Target, a Rieske (2Fe-2S) protein from Pseudomonadota: MTIQTPPPPSEPSHLACARSDVPTDGAVLTCRVEGRAIAVARRSAGSDDIVAFDTRCPHMDGPLRLGRVVEGEVICPWHFFRFDVCTGHAVACDKSQMQLKIYPVKVLDEKVYVDIQ

Starting binder, a nanobody: QVQLQESGGGLVQPGGSLRLSCAASGDTSNILVVGWYRQAPGHQRELVAVKNPGGNTKYTESVKGRFTISRDNARKMVYLQMNSLKPEDTAVYYCNAWVINRSGDTVRTLEYWGQGTQVTVSS

Computed backbone of the complex, before any changes:
């Protein structure tokens, strides 16, 4: 009894890290995916929900790799702008047109995959 | 490790002033961001002021023009000068720091808190 199943549909997502590599205390992990630096974090402290976003703040390229995620918002250490990590929208900001690039994430077998398109 | 210790809280009348101090000790060479938060009974902890090493500051709207955060790197101190105090400023005030942590090739931040100091503004 040998049944050959078709391969699953390919998706444009790439392995970034293990889920366990993602800090549980609100810190941001930097991963290199297809030559691009990608920020990976938990949606809130201790959460199993993994989010991924651009390492550069939309304002003036502030280093989100040194930012912190608090209650679903990443805070840039340069000018303290906050961005919703699910939508990328700036929060409570007079520059509401800024939007952080958010990358879709899938976690499979405790590995974090990111779609960088 | 970084330890933060607040002082300078107390009882003051409306319109008065207080200066809070936060002494940082331990491995303080990689402190990136310092700040003050406060928590009144029945409320969530809220941002009061933050300061980065480039001198950029941010204050919650209700304290702008009245409170000033400052930092003395040589003395490892963070201050909050609070002027024109109002009953609404009554809270426990917490010192906060973001500290760069390097482990191998990984760079991340860690967050540290003080134990808090009570500020009470009453007529």
């Amino acid at each position: 009894m040998t049944i050959q199943t078709p391969p699953p549909p390919s998706e444009p997502s790439h392995l970034a890290c293990a889920r366990s590599d993602v800090p549980t205390d609100g810190a941001v992990l930097t991963c290199r995916v297809e030559g691009r630096a990608i920020a990976v974090a938990r949606r809130s402290a201790g959460s199993d929900d993994i989010v991924a976003f651009d390492t550069r703040c939309p304002h003036m390229d502030g280093p989100l790799r040194l930012g912190r995620v608090v209650e679903g918002e990443v805070i840039c250490p340069w000018h303290f702008f906050r961005f919703d990590v699910c939508t990328g929208h700036a929060v409570a900001c007079d520059k509401s047109q800024m939007q952080l690039k958010i990358y879709p994430v899938k976690v499979l077998d405790e590995k974090v995959y990111v779609d960088i398109q | 490790q970084v330890q933060l210790q607040e002082s300078g809280g107390g009882l003051v009348q409306p319109g008065g002033s207080l200066r809070l101090s936060c002494a940082a000790s331990g491995d303080t060479s990689n402190i990136l961001v310092v700040g003050w938060y406060r928590q009144a009974p029945g409320h969530q902890r809220e941002l009061v002021a933050v300061k980065n090493p480039g001198g950029n500051t941010k204050y919650t709207e209700s304290v702008k023009g009245r409170f000033t955060i400052s930092r003395d790197n040589a003395r490892k101190m963070v201050y909050l000068q609070m002027n024109s105090l109002k009953p609404e400023d009554t809270a426990v005030y917490y010192c906060n720091a973001w500290v760069i942590n390097r482990s191998g090739d990984t760079v991340r931040t860690l967050e540290y808190w003080g134990q808090g100091t009570q500020v009470t503004v009453s007529s």

The site on the target has two neighboring parts. One is the run of P77, W78, H79 and F80, faced mainly by the binder's CDR1 and CDR2 loops. The other is L66, G67 and R68, with I75 nearby and P23 and A27 at the edge, faced mainly by CDR3. Both chains are numbered sequentially, without an antibody numbering scheme.

All structures and shifts in binding described here are computed, not measured. Each design is compared with the working design, the best so far, and its changes are kept only if it does better.

## Design 1: position 98

The predicted affinity for W to E at position 98 is severely compromised. The binder's W98, in CDR3, lies against target G67, R68, I75 and P77, bridging the two parts of the site. With glutamate, no reliable complex emerges. Although an acid might seem a good partner for R68, it probably cannot replace a broad ring covering backbone and nonpolar side chains.

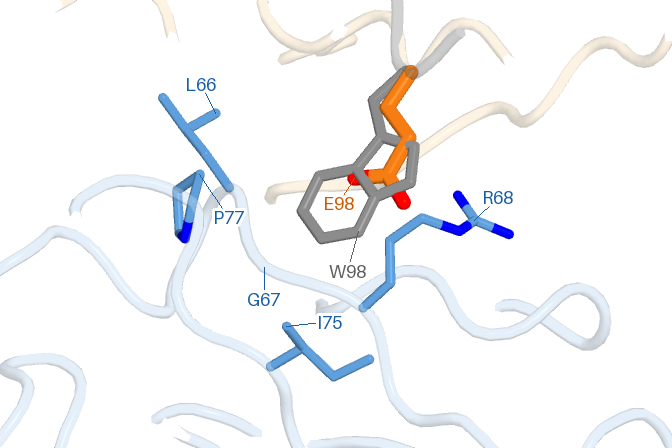
W to E at position 98, overlaid on the earlier pose near target L66, G67, R68, I75 and P77, with the old side chain gray, the new orange and the target blue. The close-ups each come from a single predicted structure, whose polar contacts are dashed; a bond that most other predictions lack is treated as absent in the text.

## Design 2: position 108

The binder bearing R to W at position 108 falls far below the working design in predicted binding. The CDR3 arginine rests on target P23 and A27, and the variant cannot be placed with confidence. A flexible chain may fit this edge where a rigid, bulky ring does not, and the charge may matter with target D25 nearby.

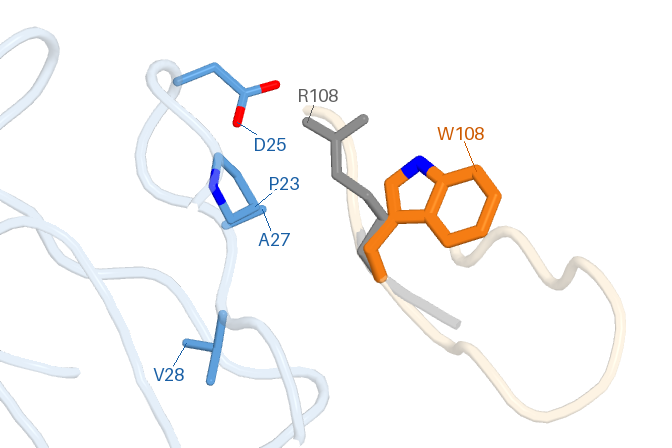
R to W at position 108, overlaid on the earlier pose near target P23, D25, A27 and V28.

## Design 3: position 58

Applied to this binder, K to E at position 58 is predicted to be highly detrimental. The CDR2 lysine lies against target F80, and glutamate leaves the binding mode unresolved. Lysine offers an aromatic ring a long hydrocarbon stem and a positive tip, so shortening the stem and reversing the charge could both be costly.

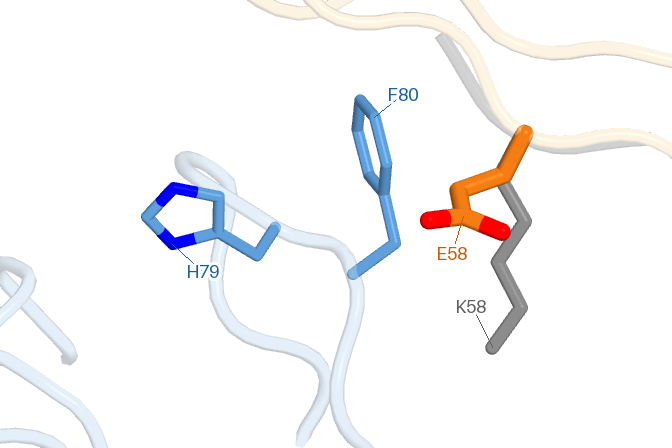
K to E at position 58, overlaid on the earlier pose near target H79 and F80.

## Design 4: position 50

Predicted affinity improves with V to T at position 50. Both residues touch target F80 from CDR2, and threonine keeps valine's branched shape while swapping a methyl for a hydroxyl. Elsewhere, binder T109 loses its hydrogen bond to the backbone of target G67. These contacts do not explain the gain. T50 enters the working design.

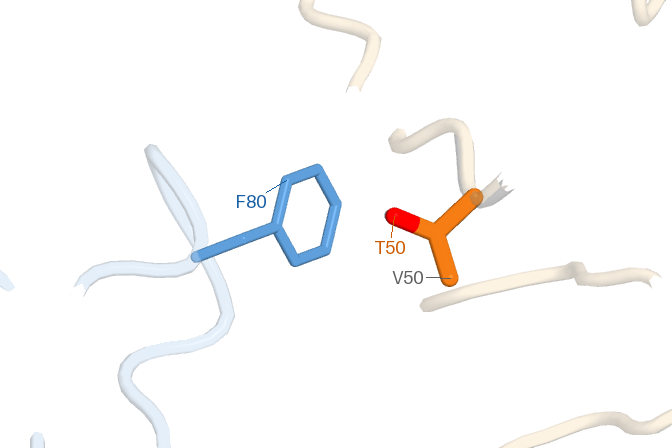
V to T at position 50, beside target F80.

## Design 5: positions 56 and 110

The binder bearing N to V at position 56 and L to I at position 110 is predicted to perform like the working design. In CDR2, N56 hydrogen-bonds to target H79 and the backbone of W78, whereas valine makes nonpolar contact with H79 and F80. Position 110, in CDR3, only grazes target R68 with either residue, and isoleucine loses a faint touch on D25.

Binder R108 gains a salt bridge to target D25, while binder V107 comes away from target L66. Gains and losses may cancel, and neither change is kept.

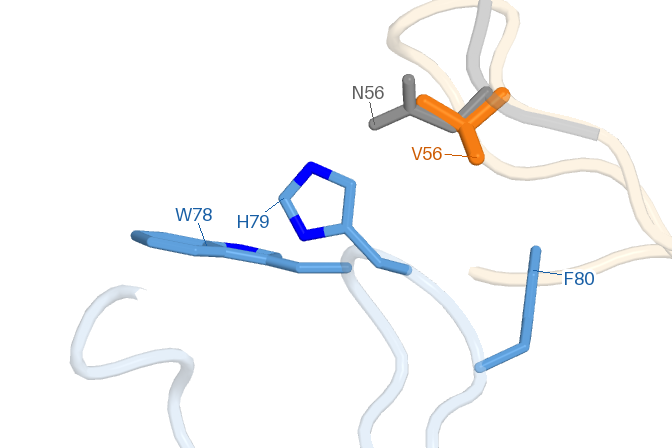
N to V at position 56, beside target W78, H79 and F80.

## Design 6: positions 53, 56, 101 and 110

Together, P to V at position 53, N to V at position 56, N to V at position 101 and L to I at position 110 are predicted to be beneficial. V56 again trades hydrogen bonds for contact with target H79 and F80, and I110 remains marginal. Binder I100 now meets target L66, while binder R108 loosens from target P23 and A27.

The additions relative to design 5 are V53 in CDR2 and V101 in CDR3, yet neither position touches the target steadily, before or after. They may act through loop shape, but their separate effects are unknown. All four changes join the working design.

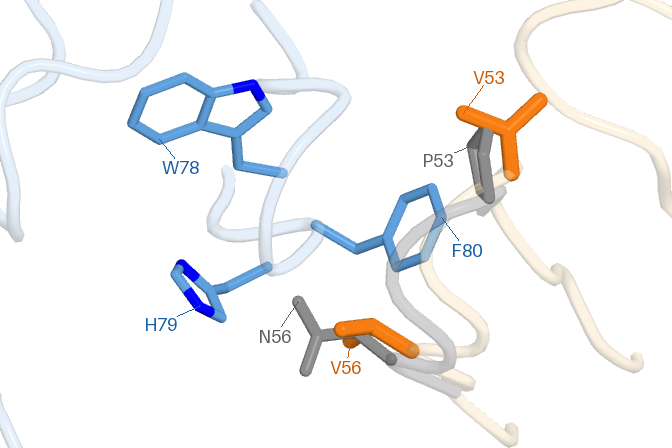
N to V at position 56 and P to V at position 53, with target W78, H79 and F80.

## Design 7: position 98

With W to Y at position 98, predicted affinity is badly compromised. Tyrosine keeps an aromatic ring, but the model finds no dependable arrangement of the two proteins. Taken with the glutamate result, this suggests that covering target G67, R68, I75 and P77 takes the size and shape of tryptophan's fused rings.

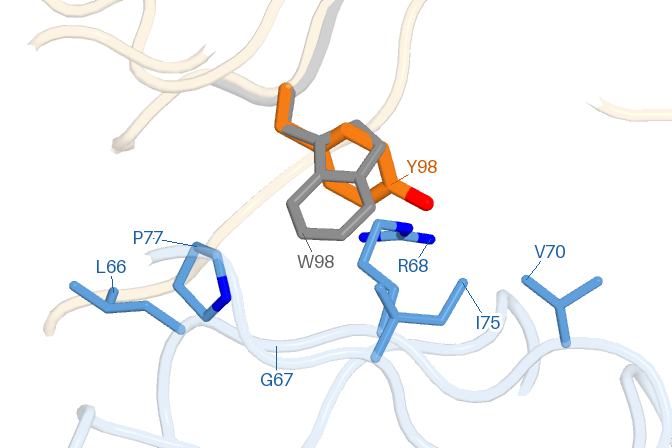
W to Y at position 98, overlaid on the earlier pose near target L66, G67, R68, V70, I75 and P77.

## Design 8: position 110

The binder bearing I to F at position 110 greatly underperforms the working design in the prediction. Isoleucine only brushes target D25 and R68, and phenylalanine gives no convincing complex. Such faint contacts hardly explain the loss. The ring may crowd this charged edge or disturb CDR3 between binder T109 and E111, which both engage R68.

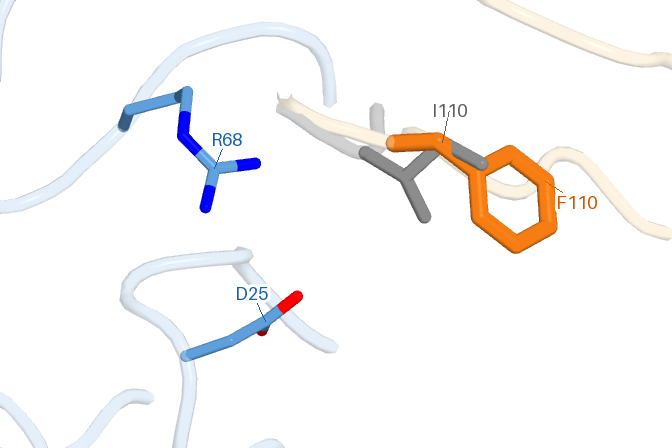
I to F at position 110, overlaid on the earlier pose near target D25 and R68.

## Design 9: positions 33, 52, 108 and 109

Applied together, V to I at position 33, N to T at position 52, R to N at position 108 and T to I at position 109 are predicted to be very harmful. The variant has no settled position on the target.

In the working design, binder V33 and N52 touch target F80, and N52 hydrogen-bonds to the backbone of P77 and W78, which a shorter threonine may not reach. Binder T109 touches target L66 and bonds to R68 through both backbone and hydroxyl, and isoleucine lacks that hydroxyl. Binder R108 makes only glancing contacts. No single change can be blamed.

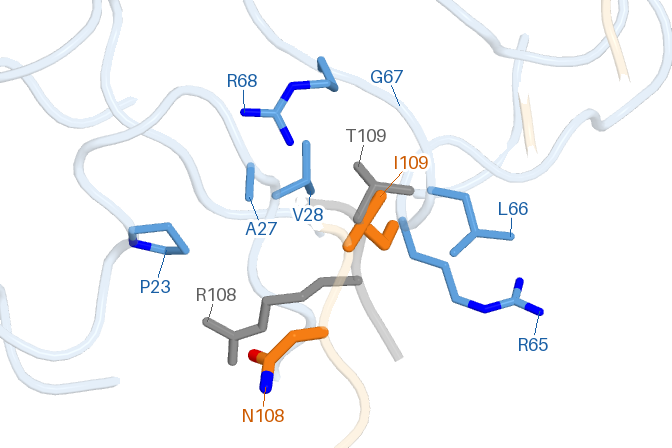
T to I at position 109 and R to N at position 108, overlaid on the earlier pose near target P23, A27, V28, R65, L66, G67 and R68.

## Design 10: positions 58, 100, 108 and 111

Predicted affinity drops steeply with K to V at position 58, I to Q at position 100, R to S at position 108 and E to D at position 111. No trustworthy complex remains to inspect. The changes shorten the side chain on target F80, put a polar amide against target L66, trim the lightly engaged binder R108 and shorten the acid that forms a salt bridge with target R68. Any of these could contribute.

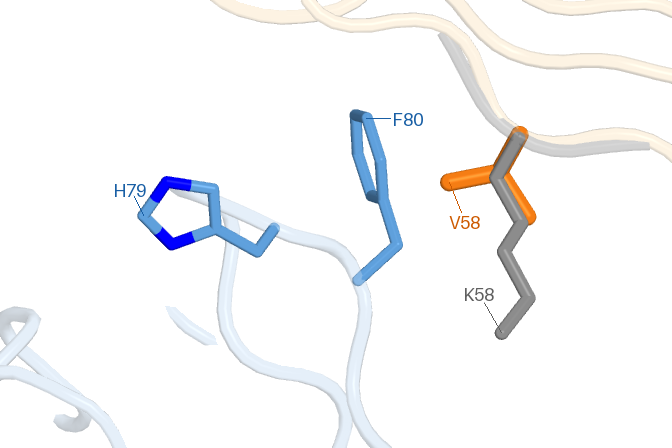
K to V at position 58, overlaid on the earlier pose near target H79 and F80.

## Design 11: positions 98 and 108

The binder bearing W to Y at position 98 and R to N at position 108 is predicted to trail the working design by a wide margin. Its placement is uncertain, as with tyrosine alone. Losing tryptophan's cover of target G67, R68, I75 and P77 is probably enough to account for this. Asparagine at the periphery offers no rescue, and its own effect stays hidden.

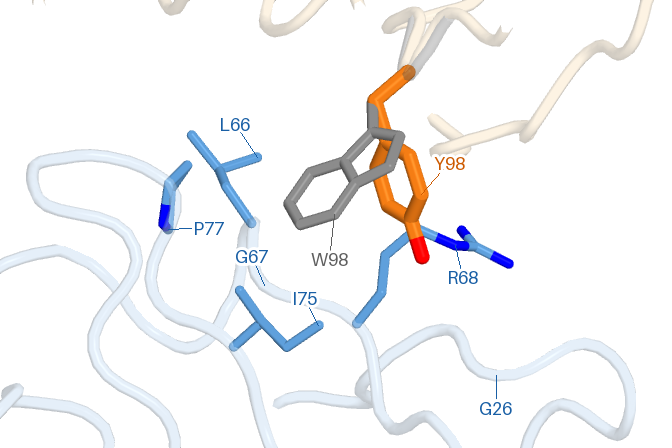
W to Y at position 98, overlaid on the earlier pose near target G26, L66, G67, R68, I75 and P77.

## Design 12: positions 56 and 107

Applied to this binder, V to L at position 56 with V to I at position 107 is predicted to be detrimental. V56 touches target H79 and F80, but leucine retains only H79. In CDR3, isoleucine rests on target R65 and L66 just as valine does. The lost F80 contact is a plausible cause, since leucine branches farther from the backbone, though neither change is tested alone.

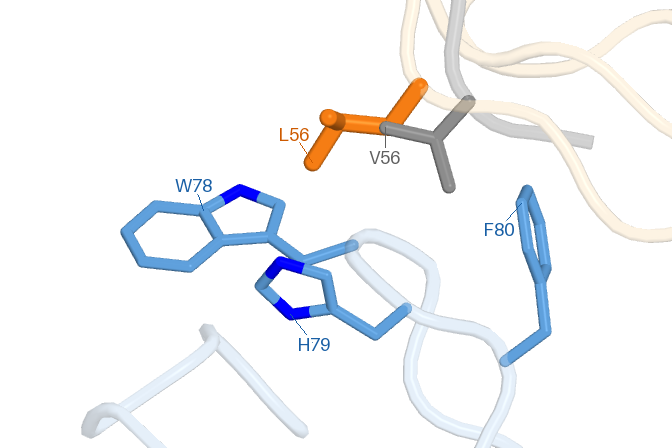
V to L at position 56, beside target W78, H79 and F80.

## Design 13: positions 33, 51, 109 and 110

Predicted affinity is heavily compromised by V to M at position 33, K to L at position 51, T to V at position 109 and I to Q at position 110. The model cannot dock this variant reliably. Methionine puts a longer chain where V33 meets target F80, and valine removes the hydroxyl with which T109 bonds to target R68. Binder K51 and I110 scarcely reach the target, so positions 33 and 109 are likelier causes, but this is not established.

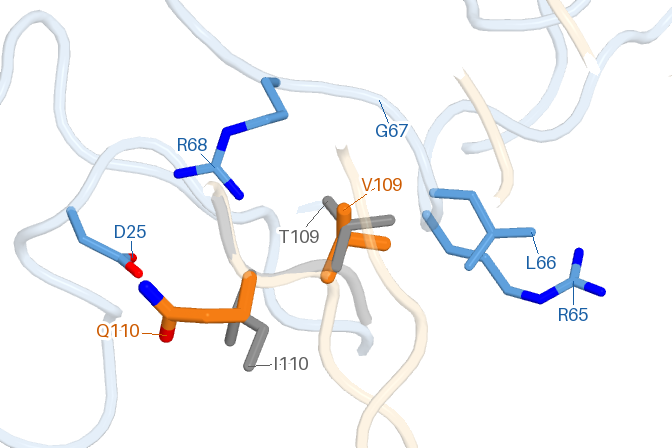
T to V at position 109 and I to Q at position 110, overlaid on the earlier pose near target D25, R65, L66, G67 and R68.

## Design 14: positions 32 and 57

The binder bearing L to I at position 32 and T to A at position 57 does far worse than the working design in predicted binding. L32, in CDR1, contacts target L66 and P77, while T57, in CDR2, just skims target F80. The variant yields no well-defined complex. Moving the branch at position 32 may spoil a close fit, or alanine may alter the support of CDR2.

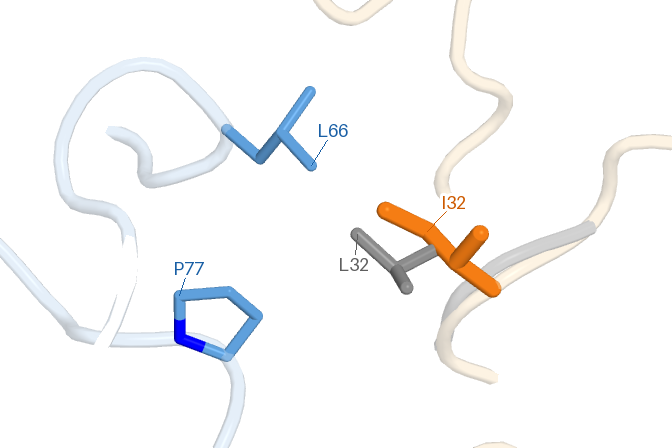
L to I at position 32, overlaid on the earlier pose near target L66 and P77.

## Design 15: positions 50 and 111

Applied together, T to V at position 50 and E to L at position 111 are predicted to be beneficial. Position 50 regains its original valine and still touches target F80. Leucine gives up glutamate's salt bridge to target R68 but stays against that residue, presumably along its hydrocarbon stem. Binder T106 gains contact with target T30, and binder R108 returns to target P23.

An exposed salt bridge often contributes little, because water competes for both charges. Since threonine was earlier preferred at position 50, leucine is the tempting explanation, but the background has changed and the two effects are not separated. Both changes enter the working design.

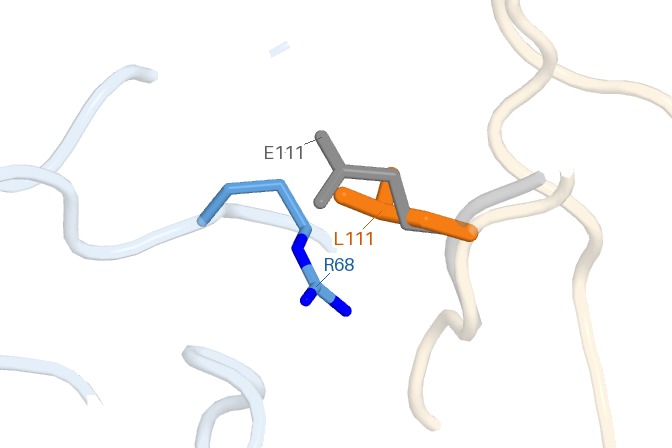
E to L at position 111, beside target R68.

## Design 16: position 109

For T to S at position 109, predicted affinity is sharply compromised. Serine keeps the backbone hydrogen bond to target R68, but loses the side-chain bond to R68 and the nonpolar contact with L66. It bonds instead to the backbone of target L66 and G67, while binder V33 picks up target P77. Threonine's methyl probably both covers L66 and orients the hydroxyl, and the new contacts evidently do not compensate.

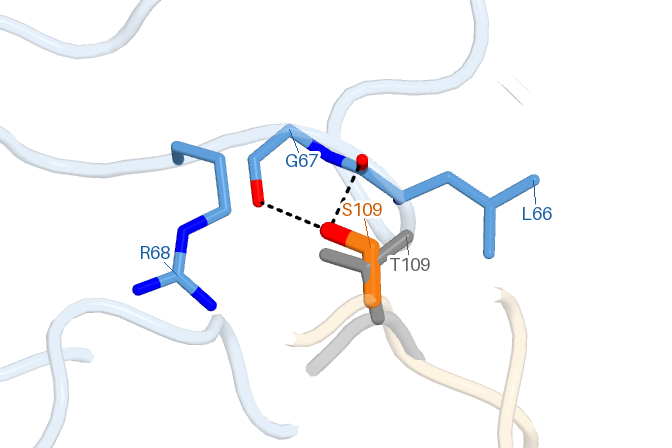
T to S at position 109, beside target L66, G67 and R68.

## The resulting binder

The best overall is design 15: QVQLQESGGGLVQPGGSLRLSCAASGDTSNILVVGWYRQAPGHQRELVAVKNVGGVTKYTESVKGRFTISRDNARKMVYLQMNSLKPEDTAVYYCNAWVIVRSGDTVRTILYWGQGTQVTVSS

It differs from the start by V53, V56, V101, I110 and L111. Its predicted binding is far better, and its interface is modelled with confidence.

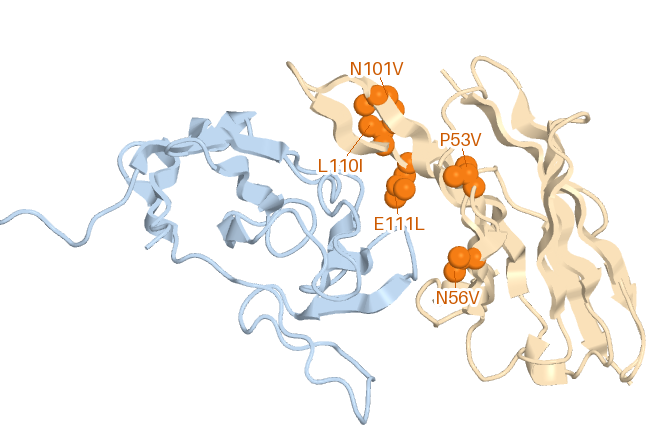
The final complex, with the target pale blue, the binder pale orange and the side chains that differ from the start as orange spheres.

## What this target wants

The predictions favor tryptophan at binder position 98, spanning target G67, R68, I75 and P77, and threonine at 109, serving both target L66 and R68. Around target F80, they favor lysine over glutamate at binder position 58 and accept compact valine or threonine at 50. The best design also has valine at 33 and 56 and asparagine at 52, bonded to the target backbone. Its L32, I100 and V107 give target L66 nonpolar cover, and leucine at 111 meets target R68 without a salt bridge. Support for these last choices comes from contacts and combined changes.

The predictions argue against smaller side chains at binder positions 98 and 109, an acid at 58, and bulky aromatic rings at 108 or 110. Even conservative changes, such as tryptophan to tyrosine or threonine to serine, carry a large predicted cost at the heart of this interface.